Biochemist: A phenylalanine sits on a strand of the target, among acidic and aliphatic neighbours. The protein is sporulation protein YabP from an Oscillospiraceae bacterium, and its partner is a helical minibinder of 64 residues.

The target sequence is MAEKGIEQERKHALSMREREYINIMGVTEVESFDDRMVQLQTDCGELTLEGEGLHIATLDIGRGLVEVTGHINGFYYQDSTQQKKGLRARFFG

The starting binder is SAREELKEAIVQIMIRNGVEEVNDLLAVHDEASEQARKRGIPPSEVWRVQKAALRELERRRAQQ

Folding the sequences together gives this model.
């Protein structure tokens, strides 16, 4: 009885091939994008992709899936806590 | 304002193209980008305005 586990929640994950394609799961929202930058909200914070010729090839928010093609130069996370919690504080302040 | 005018233009694009949910927004992104360019609105803002336009369209559809 080998339970690899019940199908996981679609937690955030990121897989890149050849710096030409990136598959991102656990996406909760596409914040903004253009051909040089893609900004996504994820279960693990705000993810920024930087590159050239970036294009969102697939968007399925119900599955938390975003696929991006183009020349990927890098990606990094920012804790979105400060921006989202700042909204709460502004409301009460 | 140019942003409010863009939002309304995108609402009309969405109506003509049968947009109903966020997953449909990519299908009209090129046309929305063209409208943004005409109004001097940066490409990085187009998606934000598309999302606002979808919420406005949803609001109008809920008010029969």
């Amino acid at each position: 009885m080998a339970e690899k586990g019940i199908e996981q929640e679609r937690k955030h994950a990121l897989s890149m091939r050849e710096r030409e394609y990136i598959n991102i799961m656990g996406v909760t929202e596409v914040e903004s994008f253009d051909d040089r930058m893609v900004q996504l909200q994820t279960d693990c914070g705000e993810l920024t992709l930087e590159g050239e010729g970036l294009h969102i090839a697939t968007l399925d928010i119900g599955r938390g899936l975003v696929e991006v093609t183009g020349h990927i130069n890098g990606f990094y996370y920012q804790d979105s806590t400060q921006q989202k919690k700042g909204l709460r504080a502004r409301f009460f302040g | 304002s140019a942003r409010e005018e863009l939002k309304e233009a995108i609402v009309q694009i969405m109506i003509r193209n049968g947009v109903e949910e966020v997953n449909d927004l990519l299908a009209v992104h090129d046309e929305a980008s063209e409208q943004a360019r005409k109004r001097g609105i940066p490409p990085s803002e187009v998606w934000r305005v598309q999302k606002a336009a979808l919420r406005e369209l949803e609001r109008r559809r809920a008010q029969q």

Structural biologist: That phenylalanine is the target's F33. All structures and binding effects here come from computation, not measurement. Mutations always belong to the binder, and the residues they contact belong to the target. Each variant is built on and compared with the template, the best design so far.

Biochemist: P43, in the binder's third helix, grazes the target's F33 and D34. What affinity change is expected for P43T?

Structural biologist: A decrease. Threonine packs against D34, which doesn't explain the loss. Proline's rigidity may help shape the helix.

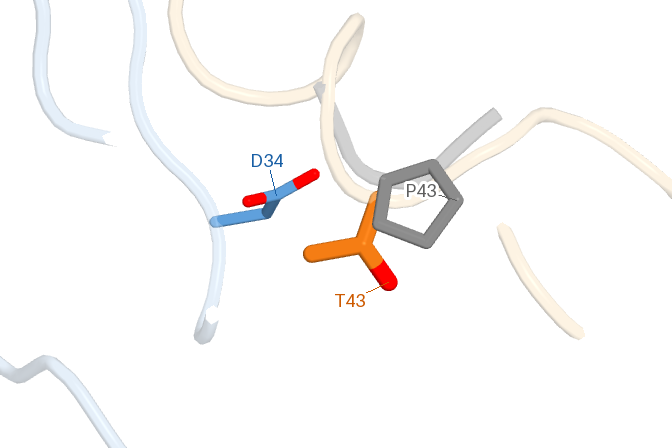
P43T beside D34, with the old side chain gray, the new one orange and target residues blue. Throughout, dashed lines are the polar contacts of just the one model drawn; the text goes by what most predictions agree on, which may be fewer bonds.

Biochemist: N23, in the second helix, packs against D60 and hydrogen-bonds to the I61 backbone. Does N23M loosen the binder's hold?

Structural biologist: Yes, the predicted hold is much weaker. Methionine still touches D60, but the hydrogen bond disappears, probably removing an anchor.

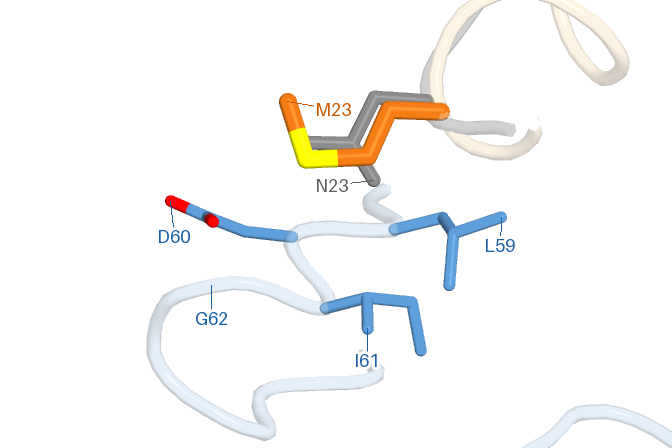
N23M with the target's L59, D60 and I61.

Biochemist: S44, in the third helix, only brushes S32, F33 and D34. Is S44D an upgrade?

Structural biologist: No, a large predicted downgrade, with no reliable binding pose. A carboxylate so near the target's D34 is probably repelled.

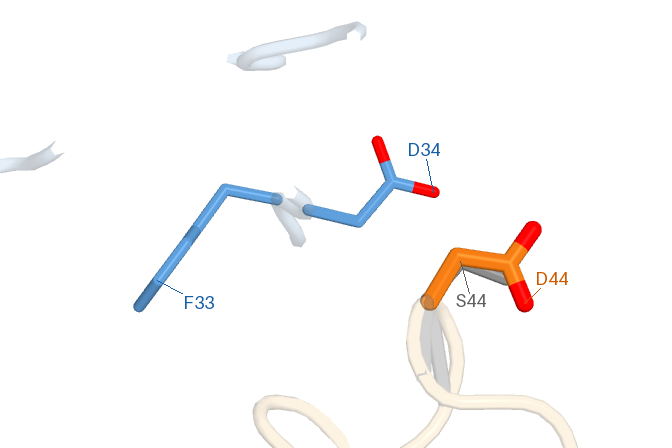
S44D overlaid on the template's pose, near the target's F33 and D34.

Biochemist: L26, in the second helix, rests on I56 and L59, while R55 has no lasting contact. Does L26M+R55K leave binding unchanged?

Structural biologist: No, predicted binding goes down. Methionine keeps both partners and adds F33, and K55 stays uninvolved. The contacts don't explain the drop, and either mutation could cause it.

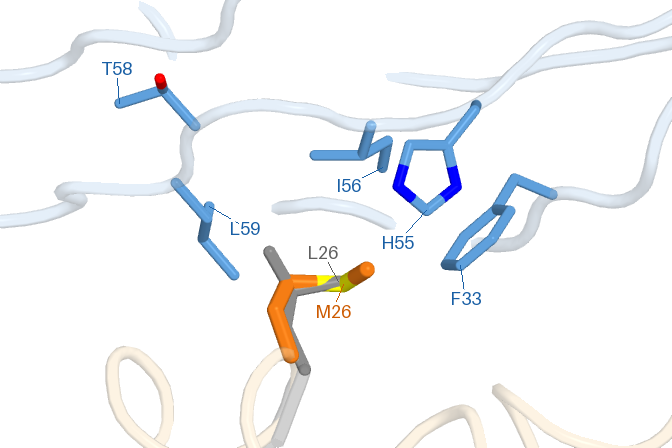
L26M with the target's F33, I56 and L59.

Biochemist: W47, in the third helix, lies against V30, S32, F33 and L59 and hydrogen-bonds to the V30 backbone. E58 has no stable partner. What is expected of W47F+E58R?

Structural biologist: An increase in predicted affinity, so this becomes the template. F47 retains V30, F33 and L59 without the hydrogen bond, and R58 finds no partner. The smaller ring may fit this hydrophobic patch better, or the charge reversal may suit an acidic site. Their effects can't be separated.

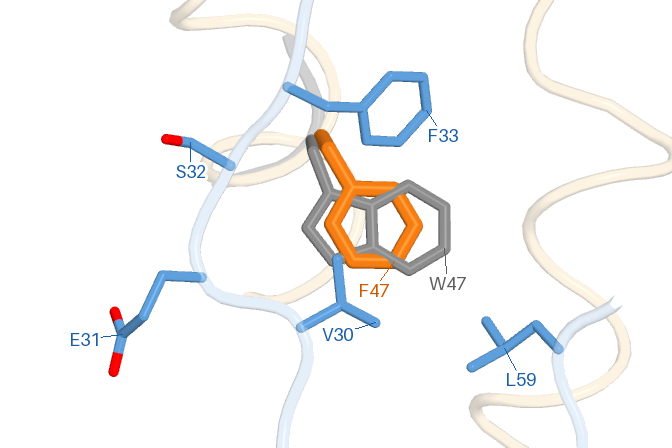
W47F with the target's V30, S32, F33 and L59.

Biochemist: Does F47H, replacing that ring against V30, F33 and L59, weaken the grip?

Structural biologist: Yes, greatly in the prediction, and no convincing pose remains. Histidine is probably too polar for those greasy neighbours.

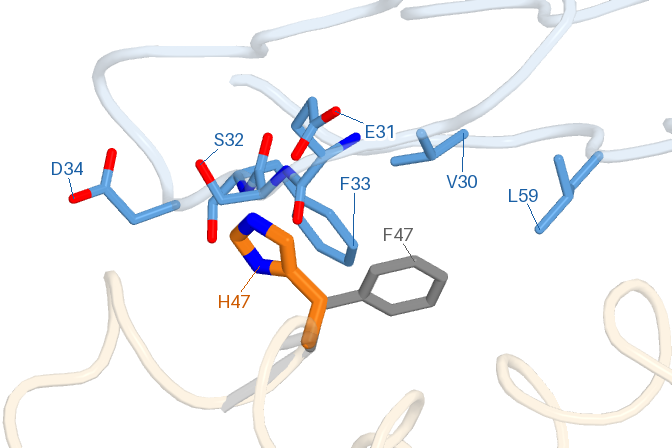
F47H overlaid on the template's pose, near the target's V30, F33 and L59.

Biochemist: In this template, N23 bonds to D60 and I61, L26 touches F33, I56 and L59, P43 skims F33 and D34, and F47 covers its patch. Does N23F+L26F+P43M+F47Y improve on it?

Structural biologist: No, it is predicted to be far worse, with uncertain placement. Added bulk and the loss of asparagine's hydrogen bonds are both plausible causes.

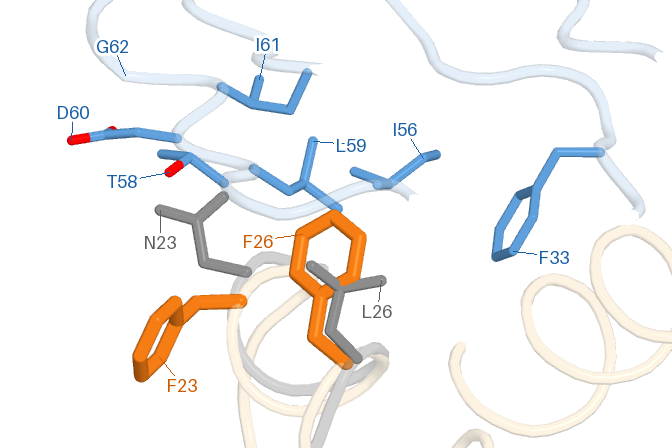
L26F and N23F overlaid on the template's pose, near the target's F33, I56, L59, D60 and I61.

Biochemist: M14L26's neighbours aside, M14 in the first helix and V28 and Q35 in the second make no steady contact, while L26 meets F33, I56 and L59. Does binding stay the same with M14A+L26I+V28I+Q35E?

Structural biologist: No, computed binding goes up, and all four carry forward into the template. I26 has the same partners and the other three still have none, so the contacts don't reveal the source of the gain.

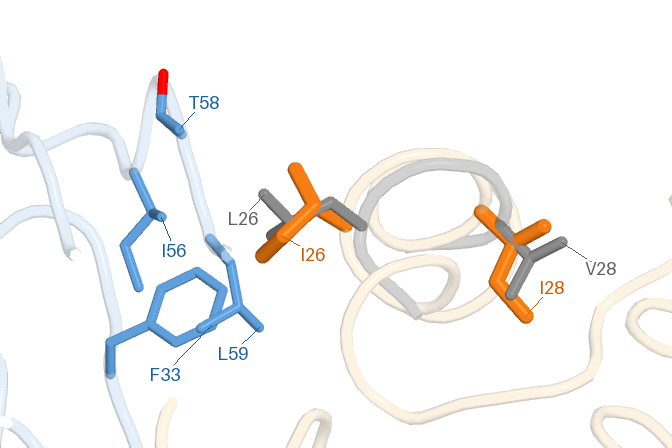
L26I and V28I, shown with the target's F33, I56 and L59.

Biochemist: R48, in the third helix, packs against S32 and hydrogen-bonds to it. How should R48E change affinity?

Structural biologist: A large decrease is expected. Glutamate loses the contact and the binder shifts. Negative charge near the target's E31 may add to the cost.

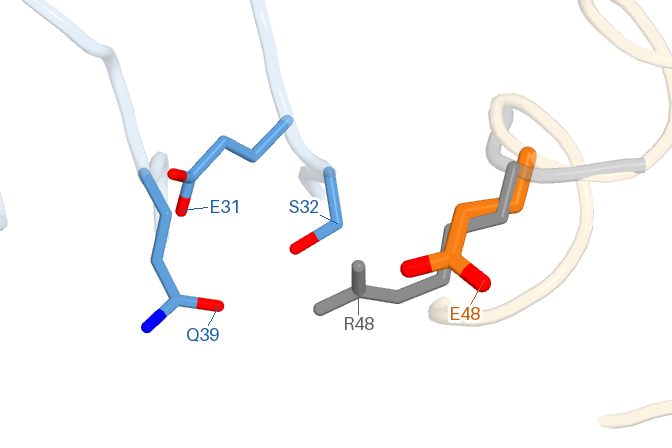
R48E with the target's E31, S32 and Q39.

Biochemist: K51, in the third helix, forms a salt bridge with E29 and bonds to the V30 and E31 backbone. N23 holds D60 and I61, F47 now touches V30 and F33, and the binder's S33 has no partner. Does N23D+S33K+F47W+K51L reduce the hold?

Structural biologist: Yes, sharply in the model, leaving no dependable pose. Tryptophan was accommodated at the start, so likelier suspects are leucine, which can't make lysine's polar bonds, and aspartate near the target's D60.

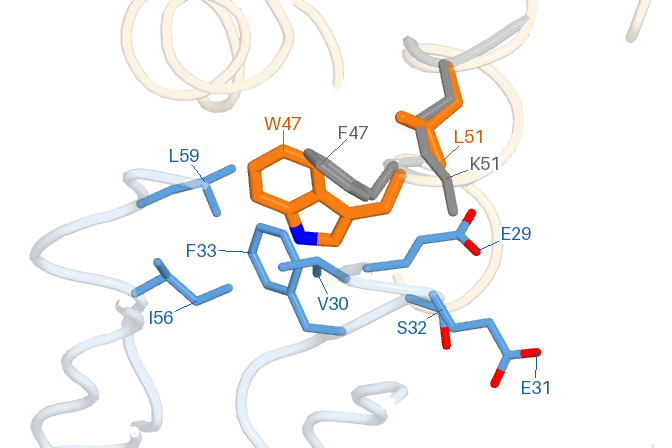
F47W and K51L overlaid on the template's pose, near the target's E29, V30, E31 and F33.

Biochemist: S44D+F47P+R48D+K51R changes the binder's face along the target's E29 to D34. Is it a step up?

Structural biologist: No, a big predicted step down, without a settled pose. Two acids approach an acidic strand, and proline removes the aromatic ring and may distort the helix. K51R can't be judged in that company.

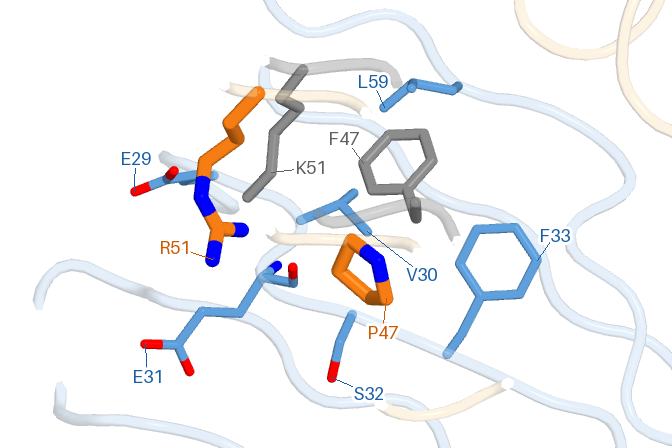
F47P and K51R overlaid on the template's pose, near the target's E29, V30 and F33.

Biochemist: Is binding unaffected by R48S, at the arginine that bonds to S32?

Structural biologist: No, predicted binding falls steeply. Serine makes no lasting contact. Since a neutral residue suffers too, repulsion alone is unlikely to explain R48E. Arginine's reach and positive charge probably both matter.

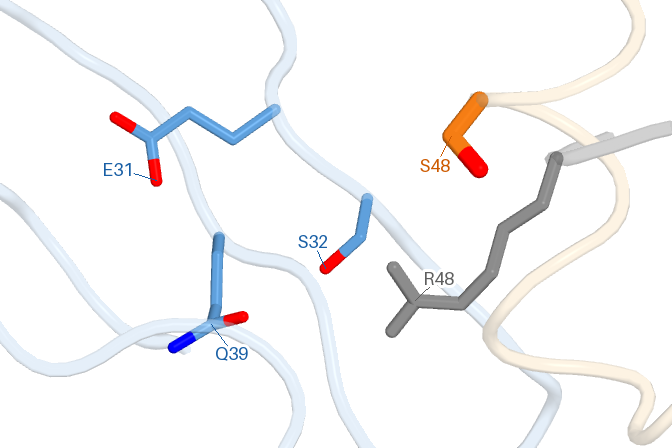
R48S with the target's E31, S32 and Q39.

Biochemist: What is the forecast for K51E, at the lysine linking E29 and the V30 and E31 backbone?

Structural biologist: A large affinity loss, with no trustworthy pose. Glutamate can't donate those hydrogen bonds and would presumably repel the target's E29.

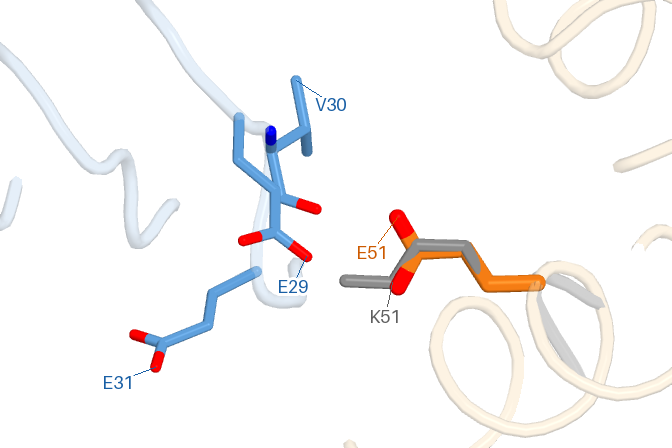
K51E overlaid on the template's pose, near the target's E29, V30 and E31.

Biochemist: H29, in the binder's second helix, leans on F33, and K51 pairs with the target's E29. Does H29D+K51R loosen the hold?

Structural biologist: Yes, the modelled hold is far weaker and the pose uncertain. Aspartate may be a poor partner for F33, or arginine may not fit lysine's place despite sharing its charge.

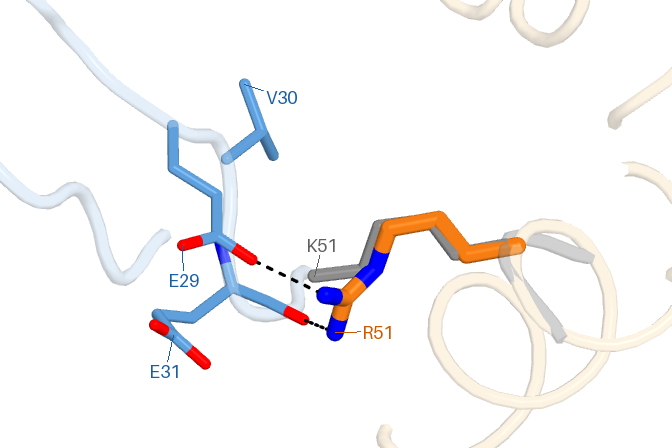
K51R with the target's E29, V30 and E31.

Biochemist: N23 touches L59 and bonds to D60 and I61, while P43 lightly meets F33 and D34. Is N23D+P43Y an upgrade?

Structural biologist: No, a major predicted downgrade. D23 keeps the I61 backbone bond but puts like charge beside D60, and Y43 packs against the target's D34 and D35. Repulsion is a likely contributor, though tyrosine may share the blame.

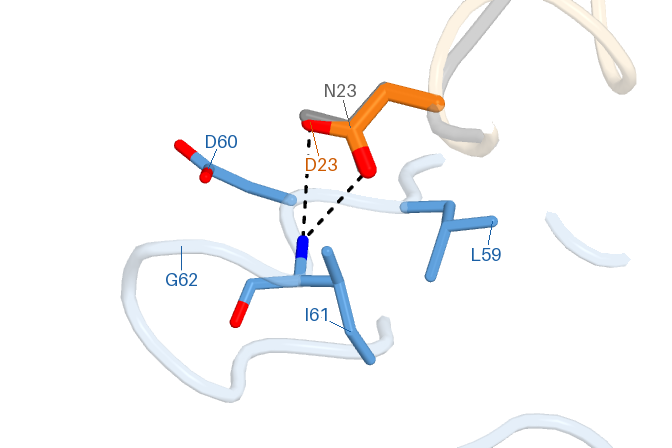
N23D with the target's L59, D60 and I61.

Biochemist: F47 sits against V30 and F33, and R48 against S32. Does F47A+R48Q leave binding as it is?

Structural biologist: No, computed binding drops heavily, and the placement is unreliable. Alanine probably leaves the hydrophobic patch uncovered, while glutamine lacks arginine's length and charge.

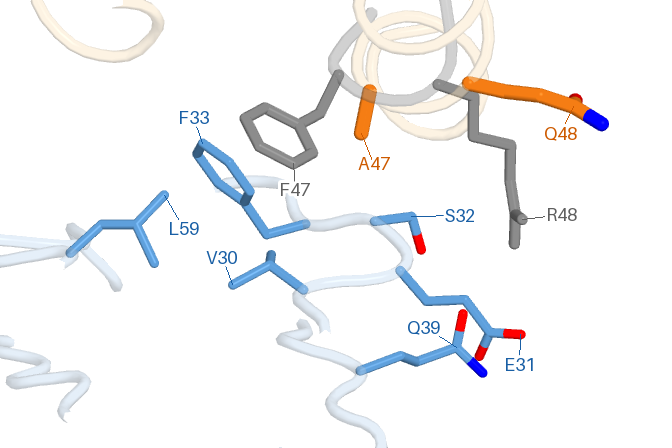
F47A and R48Q overlaid on the template's pose, near the target's V30, S32 and F33.

Biochemist: V22, in the second helix, touches I61. I26 meets F33, I56 and L59, R48 holds S32, and K51 holds E29. What affinity change is expected for V22L+I26Y+R48M+K51N?

Structural biologist: A large decrease, with no credible pose. Two positive charges vanish and two packing residues grow, so no single cause can be assigned.

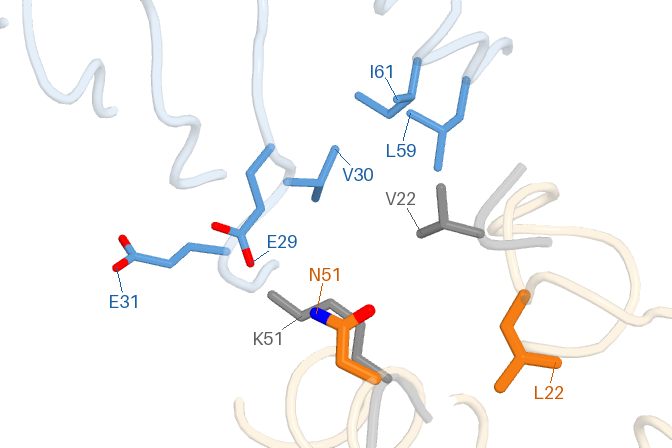
K51N and V22L overlaid on the template's pose, near the target's E29, V30, E31 and I61.

Biochemist: V22 rests on I61, and F47 on V30 and F33. Does V22S+F47L reduce the grip?

Structural biologist: Yes, the predicted grip is much reduced, and the binder has no clear position. Serine offers I61 little hydrophobic surface, and leucine may not substitute for a flat ring.

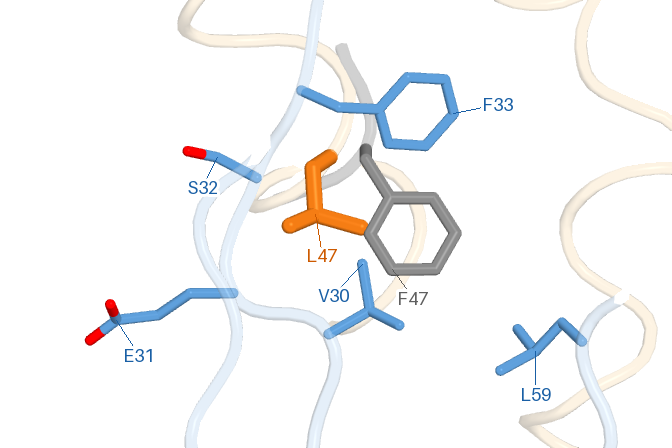
F47L overlaid on the template's pose, near the target's V30, F33 and L59.

Biochemist: S44 still only skims S32, F33 and D34. Is S44I an improvement?

Structural biologist: Yes, a predicted upgrade, and it is kept. Isoleucine packs against all three, probably filling space that serine leaves open without bringing aspartate's charge.

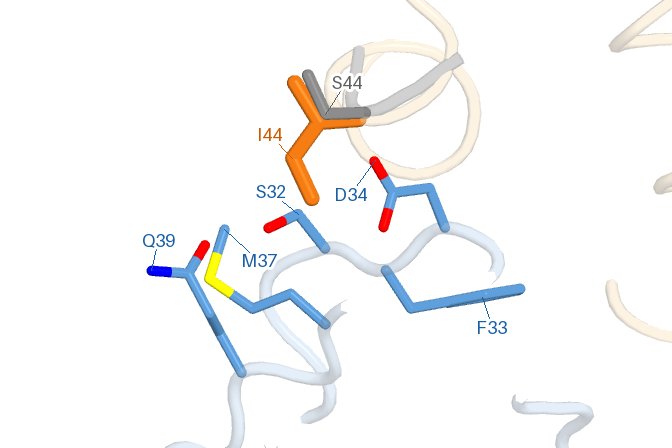
S44I with the target's S32, F33 and D34.

Biochemist: Which design is best overall?

Structural biologist: That one, carrying M14A+L26I+V28I+Q35E+S44I+W47F+E58R. It is predicted to bind far better than the start, with a confidently modelled interface.

Its sequence is SAREELKEAIVQIAIRNGVEEVNDLIAIHDEASEEARKRGIPPIEVFRVQKAALRELRRRRAQQ

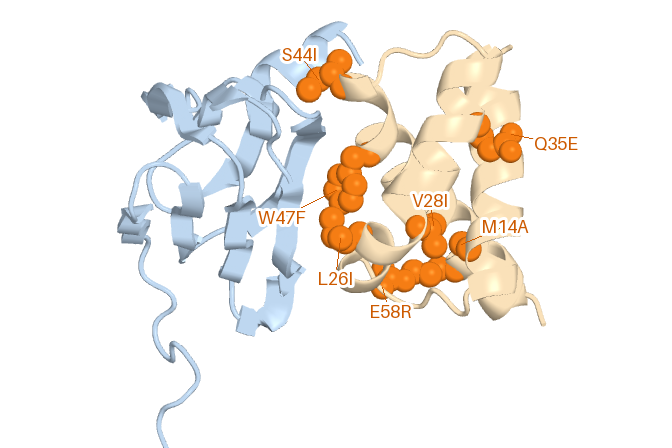
The final complex, with the target pale blue, the binder pale orange and side chains that differ from the start as orange spheres.

Biochemist: What does this target want from a binder?

Structural biologist: The predictions favor hydrophobic packing around the target's F33, flanked by polar anchors. The binder's I26, H29, I44 and F47 surround that ring, with I26 also reaching I56 and L59, F47 covering V30, and V22 resting on I61 nearby. Position 47 seems to prefer a nonpolar aromatic, and 44 an uncharged residue big enough to pack.

For anchors, they favor a neutral asparagine at 23 for the I61 backbone, arginine at 48 for S32, and lysine at 51 for E29 and the adjacent backbone. They disfavor losing those anchors, replacing P43 with threonine or putting histidine at 47. They also argue against acids at 44, 48 and 51, and probably 23, where the target already carries negative charge.